The target is a 4Fe-4S domain-containing protein from Chloroflexota: MSDNDLLCHGFTITHVLDCLADPTKNRVIAEFSNDISPVFPYLNAILPNLMYNPGANTVTIKREWRILTFYPHVAVMAKVDGAEDAAVQLEWFQDLCNDTWQQREEISPCHEKRKLLGPLDVYRLLPKLNCKACGEATCMAFAFGLLLGSHHLSECARLQENAFVEGGRRLAELLG

The starting nanobody, numbered sequentially along its chain: EVQLVESGGGLVQAGGSLRLSCVASGISFRLFNMAWYRQPPGNERDWVATIKIKKTEYADSVKGRFTVSRDNAKNTLYLQMNSLEPEDTATYYCWDRYRDIWGQGTLVTVSS

Predicted structure:
Amino acid sequence: MSDNDLLCHGFTITHVLDCLADPTKNRVIAEFSNDISPVFPYLNAILPNLMYNPGANTVTIKREWRILTFYPHVAVMAKVDGAEDAAVQLEWFQDLCNDTWQQREEISPCHEKRKLLGPLDVYRLLPKLNCKACGEATCMAFAFGLLLGSHHLSECARLQENAFVEGGRRLAELLG
Amino acid sequence: EVQLVESGGGLVQAGGSLRLSCVASGISFRLFNMAWYRQPPGNERDWVATIKIKKTEYADSVKGRFTVSRDNAKNTLYLQMNSLEPEDTATYYCWDRYRDIWGQGTLVTVSS
């Protein structure tokens, strides 16, 4: 792999501050040597727990208790265990950016803020027969149960039928 | 979410071969910085092999005997283990670095 395929060339920690929300932790600020934001839509496409804000041109990632916010040239890392911990998180993010960038031709970037999965999104993919075999009075109630974890997709046997198998496949992808 | 499930472990005589599989489920298996680790009985978890986009790396103890590979169409990571030795006895785990998830492990026992 040549250095010409690298997007993120390095970072420097510039500030180590007290974390106002948790005085046992720090807020650490770092600067990237170049604009890393071109990778953000690609990260948005492949990381299910990433929060992409295209209007602010930022991505936010929670890693355990840490809240990591990345701007085109800056990282703001909250609730980290000092500069050493922040450096570990920055190295991780740099590697992620560069690996994603090198694979970008195989990724369909998502330039929009990803919609949170709601009950209607699940319901649209269910059979909508309200057959009650899953134990719920309606497929909408089952959709709520799937999101809340009180039901499993296998409880809807109708998803095995040809007319509904595509919806079932997509639900398995969306719900994990 | 992404889940990793290893399989293919078992009992094998020294000199034999096994192929381990790690099946990933979830949105996408892109960004393949994946690794195999192993934990011998009563010991720490040791790095075995890493597969990146265009590169593979191996621990010195397994170089030339083990090969890591990936089938993106099946969302599956493989570890081909040849010329197995009793010292290779361990529970083998796959790991996704960027999503920081581990499989549950598959036990490999190599008898002399």
């Amino acid at each position: 792999m040549s250095d010409n395929d690298l997007l993120c060339h390095g970072f420097t920690i510039t500030h180590v501050l007290d974390c106002l929300a948790d005085p046992t932790k720090n807020r650490v600020i770092a600067e990237f040597s170049n604009d890393i934001s071109p990778v953000f839509p690609y990260l948005n496409a492949i990381l299910p727990n990433l929060m992409y804000n295209p209007g602010a041109n930022t991505v936010t990632i929670k890693r355990e208790w840490r809240i990591l916010t990345f701007y085109p040239h800056v990282a703001v890392m909250a609730k980290v265990d000092g500069a050493e911990d922040a450096a570990v998180q920055l190295e991780w993010f740099q590697d992620l950016c560069n690996d994603t960038w090198q694979q970008r031709e195989e990724i369909s970037p998502c330039h929009e803020k990803r919609k949170l999965l709601g009950p209607l999104d699940v319901y649209r993919l269910l059979p909508k027969l309200n057959c009650k075999a899953c134990g719920e009075a309606t497929c909408m109630a089952f959709a709520f149960g799937l999101l809340l974890g009180s039901h499993h997709l296998s409880e809807c046997a109708r998803l095995q039928e040809n007319a509904f198998v595509e919806g079932g496949r997509r639900l398995a992808e969306l719900l994990g | 979410e992404v889940q990793l499930v290893e399989s293919g472990g078992g009992l094998v005589q020294a000199g034999g071969s096994l192929r381990l599989s790690c099946v990933a489920s979830g949105i996408s298996f892109r960004l393949f910085n994946m690794a195999w680790y192993r934990q011998p009985p009563g010991n720490e978890r040791d790095w075995v092999a890493t597969i990146k986009i265009k590169k593979t790396e191996y621990a010195d103890s397994v170089k030339g005997r083990f090969t890591v590979s990936r089938d993106n169409a099946k969302n599956t990571l493989y570890l081909q283990m040849n010329s197995l030795e009793p010292e290779d006895t361990a529970t083998y785990y796959c790991w996704d670095r960027y999503r920081d998830i581990w499989g549950q492990g598959t036990l490999v026992t190599v008898s002399s």

All structures and changes in binding described here are computed predictions, not measurements.

## Trial 1: K54L, R97K, D100E

The starting nanobody, the first parent, receives K54L, R97K and D100E. Its Lys54 grazes target Met1, and Asp100 has no stable partner. Arg97 forms a salt bridge with target Asp95 and a backbone hydrogen bond to Trp92.

Predicted affinity decreases, and the parent stays. Leu54 brushes target Gln102, Glu100 pairs with target Arg63, and Lys97 keeps the salt bridge but loses target Trp92. That loss may outweigh the new charge pair, although no substitution is tested alone.

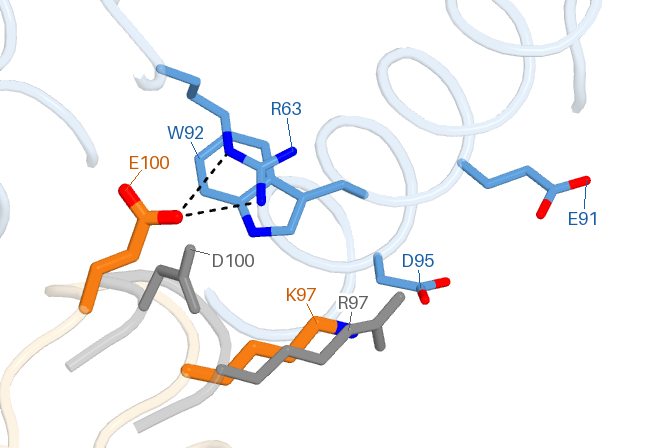
R97K and D100E near target Arg63, Trp92 and Asp95, with old side chains gray, new ones orange and target residues blue. Throughout, dashed lines are the polar contacts of just the one model drawn; the text counts only contacts that most of the models share.

## Trial 2: R30H, R97I, Y98L

R30H removes an arginine paired with target Glu106, and R97I one paired with Asp95. Y98L replaces a CDR3 tyrosine that lies against target Trp92, Asp95, Leu96 and Asp99, hydrogen bonding to Asp99 and the Asp95 backbone.

The variant scores far below the parent and is dropped. It cannot be placed reliably on the target. Losing several polar interactions at once is a plausible cause.

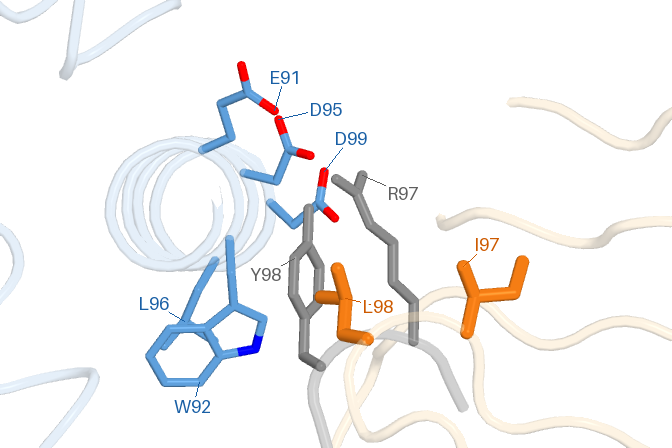
Y98L and R97I beside target Trp92, Asp95, Leu96 and Asp99.

## Trial 3: I53L, Y98N, D100N

Y98N changes the same tyrosine, alongside I53L and D100N. Binder Ile53 rests against target Asp99 and Gln103, while Asp100 is unengaged.

The calculation strongly disfavors this set, which is discarded without a dependable binding geometry. Asparagine can hydrogen bond, but probably lacks the reach and broad surface of tyrosine.

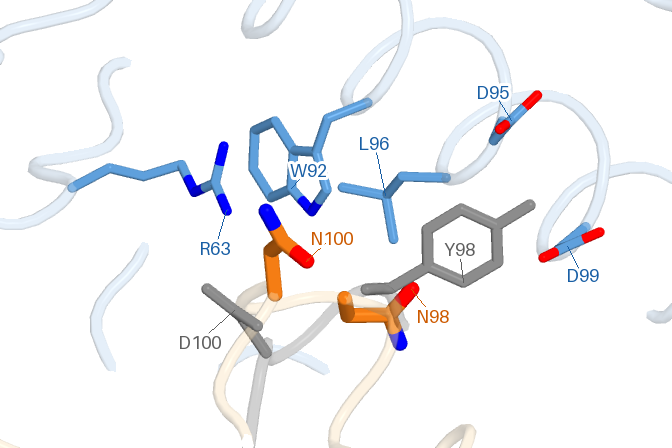
Y98N and D100N with target Arg63, Trp92, Asp95 and Asp99.

## Trial 4: I27F, D100E

I27F enlarges a CDR1 residue that only skims target Glu173, and D100E lengthens the binder's unpaired aspartate.

Predicted affinity increases, making this the new parent. Phe27 and binder Val2 both meet target Pro48, while Glu100 reaches target Arg63. Aromatic rings sit well against proline, and glutamate's extra carbon can bring opposite charges together. Either could explain the gain.

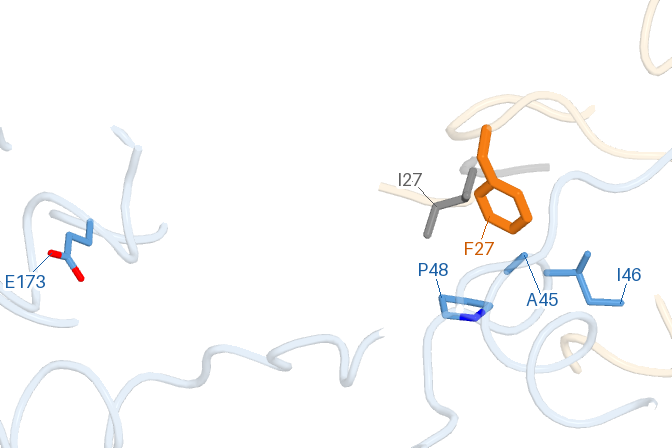
I27F near target Ala45, Ile46, Pro48 and Glu173.

## Trial 5: R97K

R97K now comes alone, preserving the charge of a residue that contacts target Trp92 and Asp95.

The result is expected to be a much weaker binder, so arginine stays. Lys97 still pairs with Asp95, but loses the packing and backbone hydrogen bond to Trp92. The nanobody shifts, and its Val2 leaves target Pro48. Charge alone seems insufficient here, perhaps because arginine's flat end fits against tryptophan better than lysine's amine does.

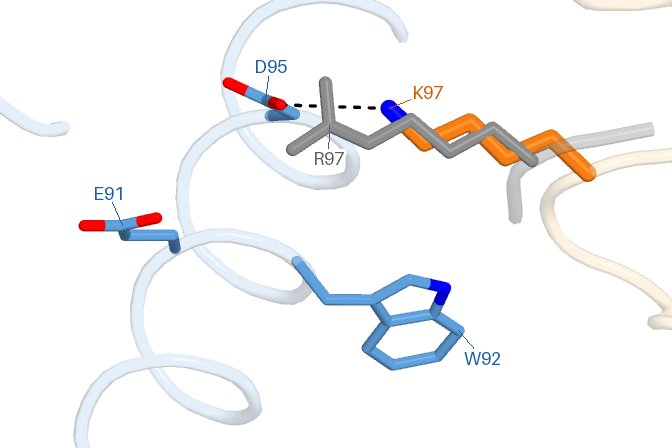
R97K beside target Glu91, Trp92 and Asp95.

## Trial 6: F27Y, I53F, Y98F

F27Y adds a hydroxyl beside target Pro48, and I53F adds bulk against target Asp99, Gln102 and Gln103. Y98F removes the hydroxyl from a residue hydrogen bonded to target Asp99 and the backbone of Asp95 and Leu96.

This combination is far inferior by the score and is set aside. Phe98 keeps its neighbors but none of those hydrogen bonds. In the shifted complex, Phe53 loses target Asp99, while Tyr27 gains target Arg114 and binder Asn33 bonds to Asp99. The missing hydroxyl is a likely culprit, though the other substitutions may contribute.

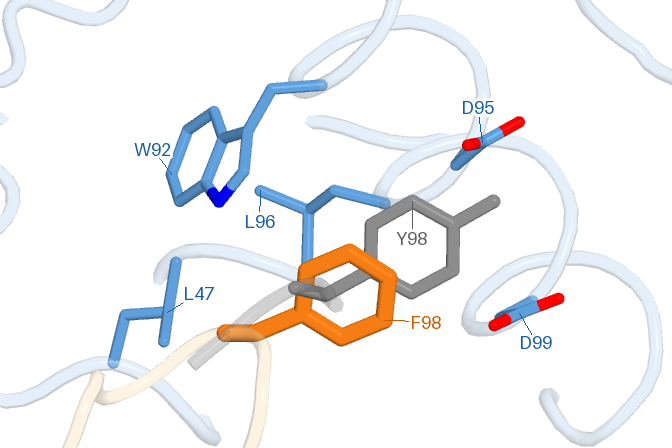
Y98F among target Leu47, Trp92, Asp95, Leu96 and Asp99.

## Trial 7: K54R, Y98R

K54R alters a lysine touching target Met1, and Y98R replaces the tyrosine lying along the target's Trp92 helix.

Predicted affinity decreases sharply, and neither is kept. No trustworthy arrangement emerges. Although the nearby target aspartates might attract arginine, its charge may be poorly accommodated against Leu96.

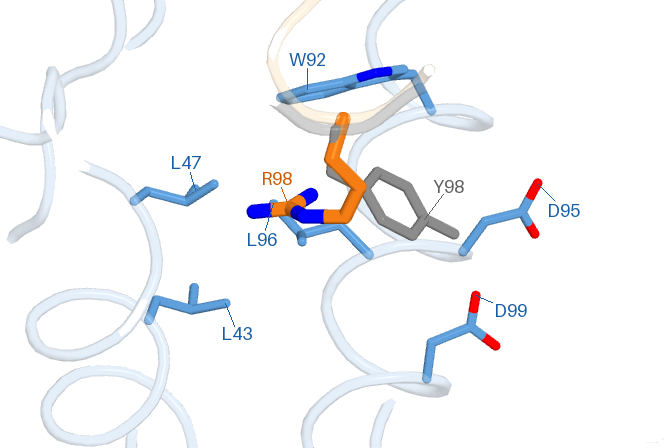
Y98R overlaid on the parent's pose, near target Trp92, Asp95, Leu96 and Asp99.

## Trial 8: F29M, R97G, Y98K

F29M changes a residue with no lasting target contact. R97G and Y98K replace both binder residues that engage target Trp92 and Asp95.

Heavily disfavored by the calculation, this variant is dropped, and its placement is too uncertain to assign contacts. Glycine and a flexible lysine probably cannot replace two broad side chains.

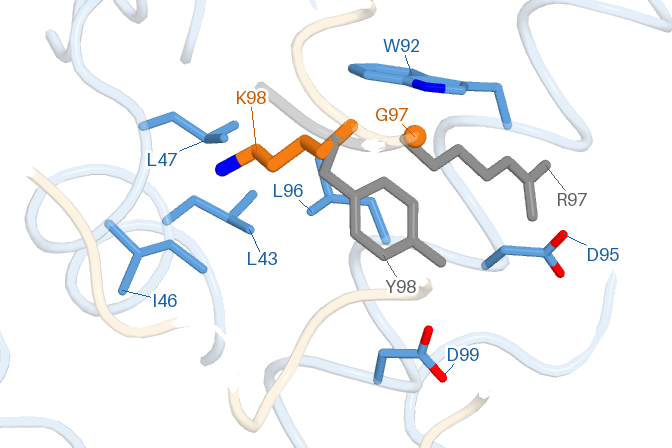
Y98K and R97G overlaid on the parent's pose, near target Trp92, Asp95, Leu96 and Asp99.

## Trial 9: F29S, R30V, K54N

F29S, R30V and K54N each shorten a side chain. Binder Phe29 has no steady partner, Arg30 lies against target Glu106, and Lys54 against target Met1.

The variant scores above the parent and replaces it. Ser29 stays unengaged, Val30 grazes target Glu106 and Ile107, and Asn54 grazes target Met1 and Gln102. These faint contacts do not explain the improvement.

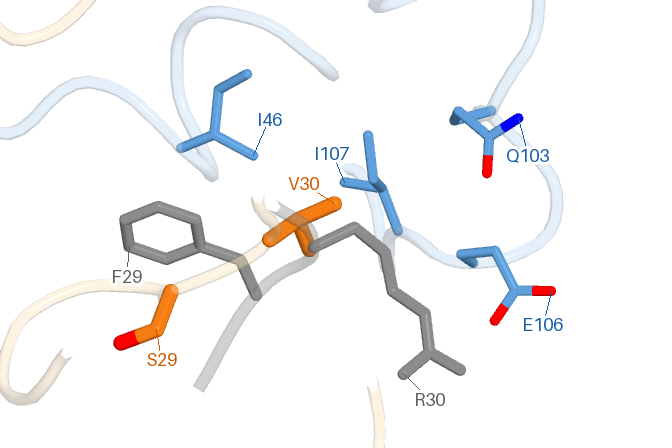
R30V and F29S with target Ile46, Gln103, Glu106 and Ile107.

## Trial 10: F32L

F32L replaces a CDR1 ring that touches target Ile46, Asp99, Thr100 and Gln103.

A stronger binder is expected, and the substitution is carried forward. Leu32 gives up Ile46 but keeps the contacts along the target helix. A smaller hydrophobic side chain may fit this largely polar surface with less crowding.

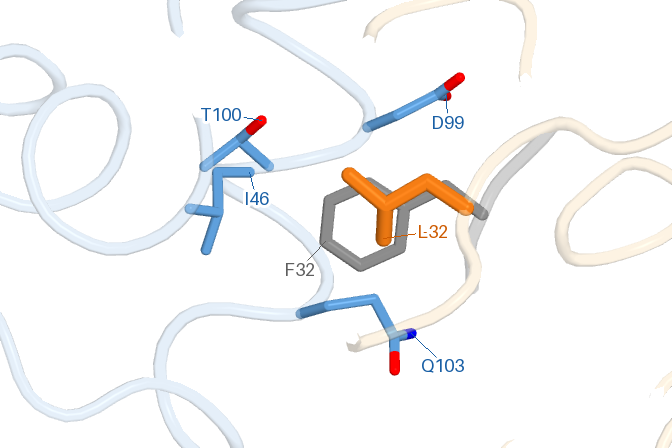
F32L near target Ile46, Asp99, Thr100 and Gln103, with the old binder overlaid on the new pose.

## Trial 11: L32F, E100D

L32F and E100D restore two starting residues. Leu32 contacts target Asp99, Thr100 and Gln103, and Glu100 pairs with target Arg63.

Predicted affinity decreases, leaving the parent in place. Phe32 regains target Ile46, while Asp100 loses the salt bridge. This agrees with the preference for leucine in trial 10, so any separate cost of E100D is uncertain.

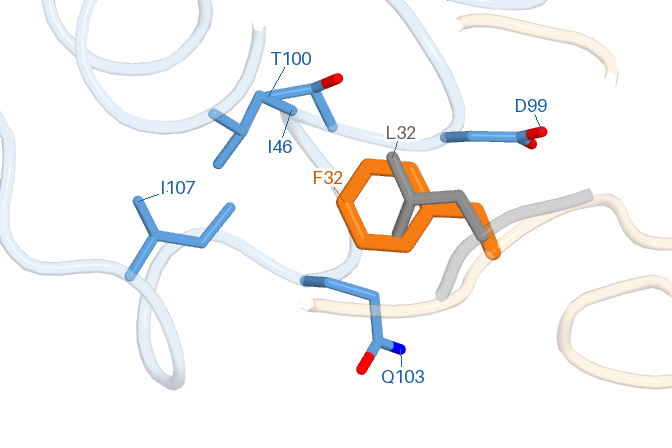
L32F among target Ile46, Asp99, Thr100 and Gln103.

## Trial 12: N33K

N33K puts a positive charge on a CDR1 position that lightly touches target Asp99.

The variant is inferior by the score and is not kept. Lys33 still only brushes Asp99. Meanwhile, binder Arg97 loses its salt bridge with target Asp95 and sits close to target Arg63, so repulsion between like charges may contribute.

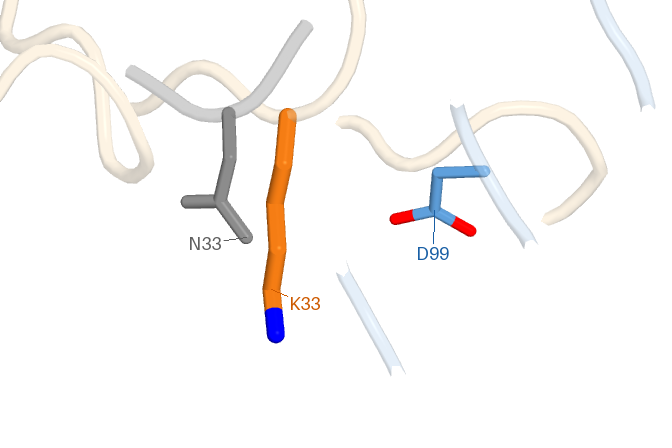
N33K beside target Asp99.

## Trial 13: R97Y

R97Y puts an uncharged ring where arginine contacts target Trp92 and pairs with Asp95.

Predicted affinity is essentially unchanged, and the parent stays. Tyr97 loses the salt bridge and backbone hydrogen bond but remains against Trp92. Lysine did the reverse in trial 5, keeping the salt bridge and losing Trp92, which suggests that a flat packing surface matters more than charge.

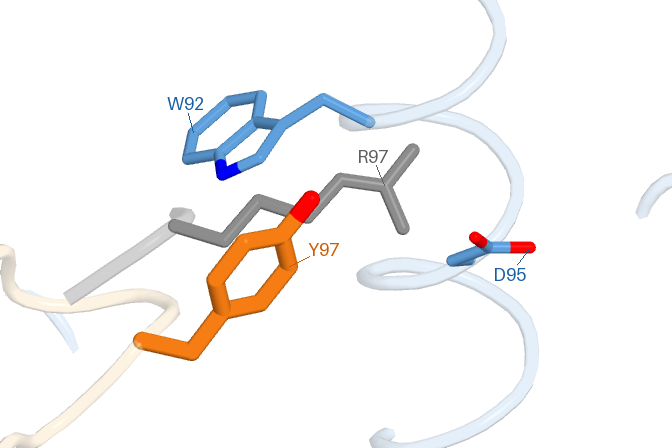
R97Y beside target Trp92 and Asp95.

## Trial 14: F27I, R97Y, E100D

R97Y returns with F27I and E100D. In the parent, Phe27 spans target Ala45 through Pro48 and Arg114, while Glu100 pairs with target Arg63.

The variant scores about level with the parent, which is retained. Ile27 touches only target Pro48, Tyr97 keeps target Trp92, and Asp100 is unpaired. Binder Arg99 gains contact with Pro48, perhaps compensating. The benefit seen in trial 4 may therefore depend on the surrounding sequence.

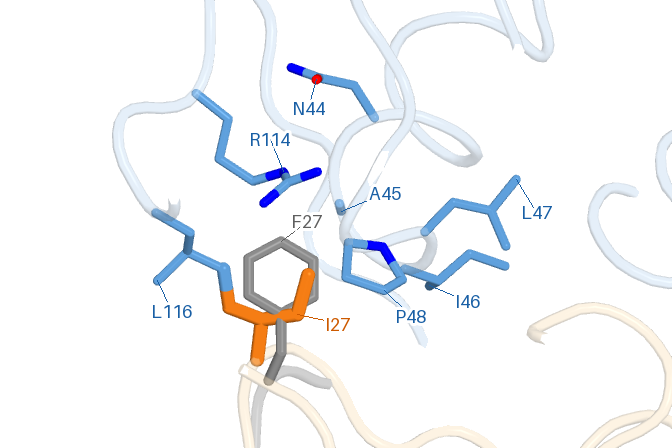
F27I near target Ala45, Ile46, Leu47, Pro48 and Arg114.

## Trial 15: K52G

K52G removes a CDR2 side chain that makes no persistent contact with the target.

The calculation favors this variant, which becomes the parent. Gly52 has no steady partner either, though binder Arg97 now lies more snugly against target Asp95. Glycine may let the loop settle differently, but the contacts offer no direct explanation.

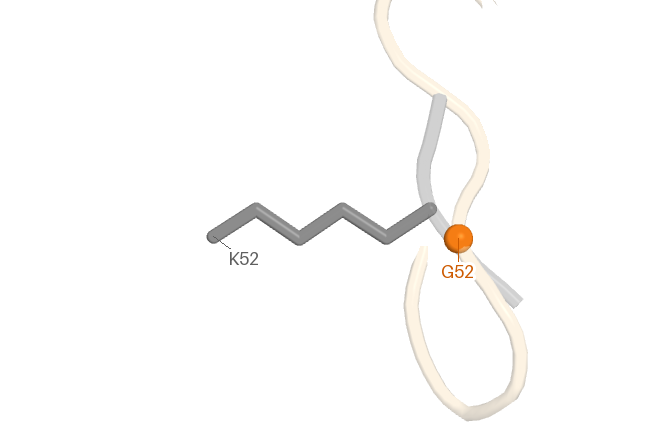
K52G, with no target residue close enough to be drawn.

## Trial 16: I53L

I53L moves the branch point of a side chain resting against target Asp99, Gln102 and Gln103.

Predicted affinity holds steady, and isoleucine is retained. Leu53 touches the same residues, suggesting that this patch accepts either aliphatic shape. I53L is thus unlikely to have driven the loss in trial 3.

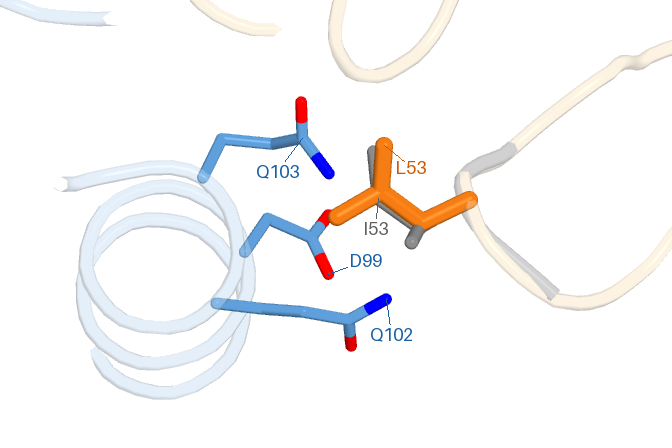
I53L against target Asp99, Gln102 and Gln103.

## Trial 17: R99V

R99V replaces a CDR3 arginine that hydrogen bonds to the backbone of target Ile46.

The variant is expected to be a weaker binder and is dropped. Val99 meets target Pro48 but loses the hydrogen bond. Binder Phe27 also leaves target Ala45, Ile46 and Leu47, although Val30 gains target Gln103 and Glu106. Arginine may help hold the nanobody against the Ile46 region.

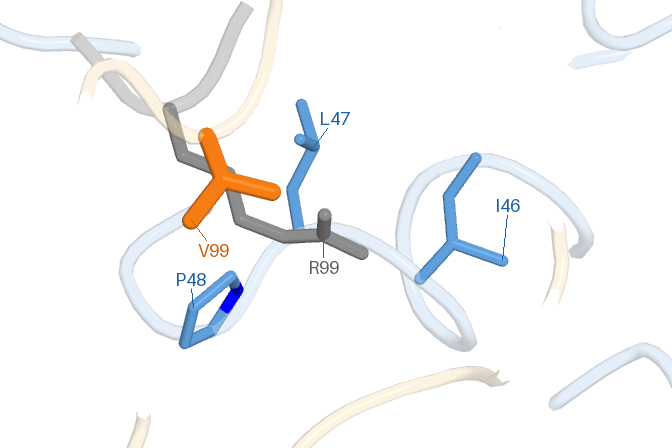
R99V near target Ile46, Leu47 and Pro48.

## What the predictions favor

The best design comes from trial 15 and carries I27F, F29S, R30V, F32L, K52G, K54N and D100E. It scores far above the starting nanobody, with a confidently predicted interface.

Its sequence is: EVQLVESGGGLVQAGGSLRLSCVASGFSSVLLNMAWYRQPPGNERDWVATIGINKTEYADSVKGRFTVSRDNAKNTLYLQMNSLEPEDTATYYCWDRYREIWGQGTLVTVSS

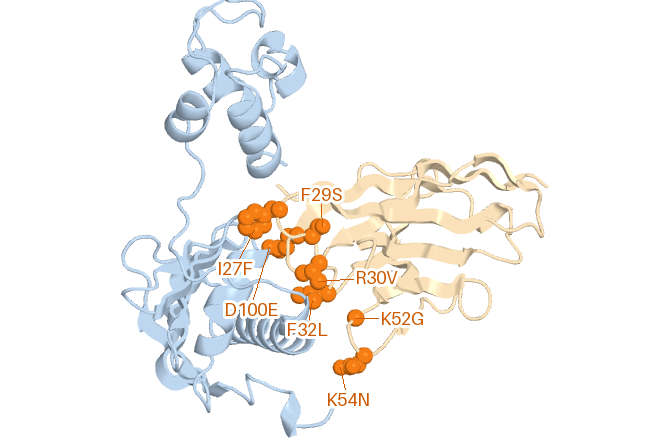
The final complex, with the target pale blue, the binder pale orange and side chains that differ from the start as orange spheres.

The predictions favor a CDR3 that grips the target helix from Trp92 to Asp99. Binder Tyr98 supplies both a ring and hydrogen bonds, and every variant replacing it scores far lower, although none changes it alone. Position 97 appears to need a flat side chain against Trp92, either arginine or tyrosine. Arg99 is preferred over valine beside target Ile46.

Around this core, medium aliphatic side chains suit the target surface from Asp99 to Gln103: leucine at binder position 32, and isoleucine or leucine at 53. Glycine is favored at 52, and Ser29, Val30 and Asn54 as a group. Phe27 against target Pro48 and Glu100 against target Arg63 help as a pair, but seem dispensable in a later variant carrying Tyr97.

On the binder, the calculations argue against replacing Tyr98, putting lysine at 33 or 97 simply because a target aspartate is near, or restoring the larger ring at 32.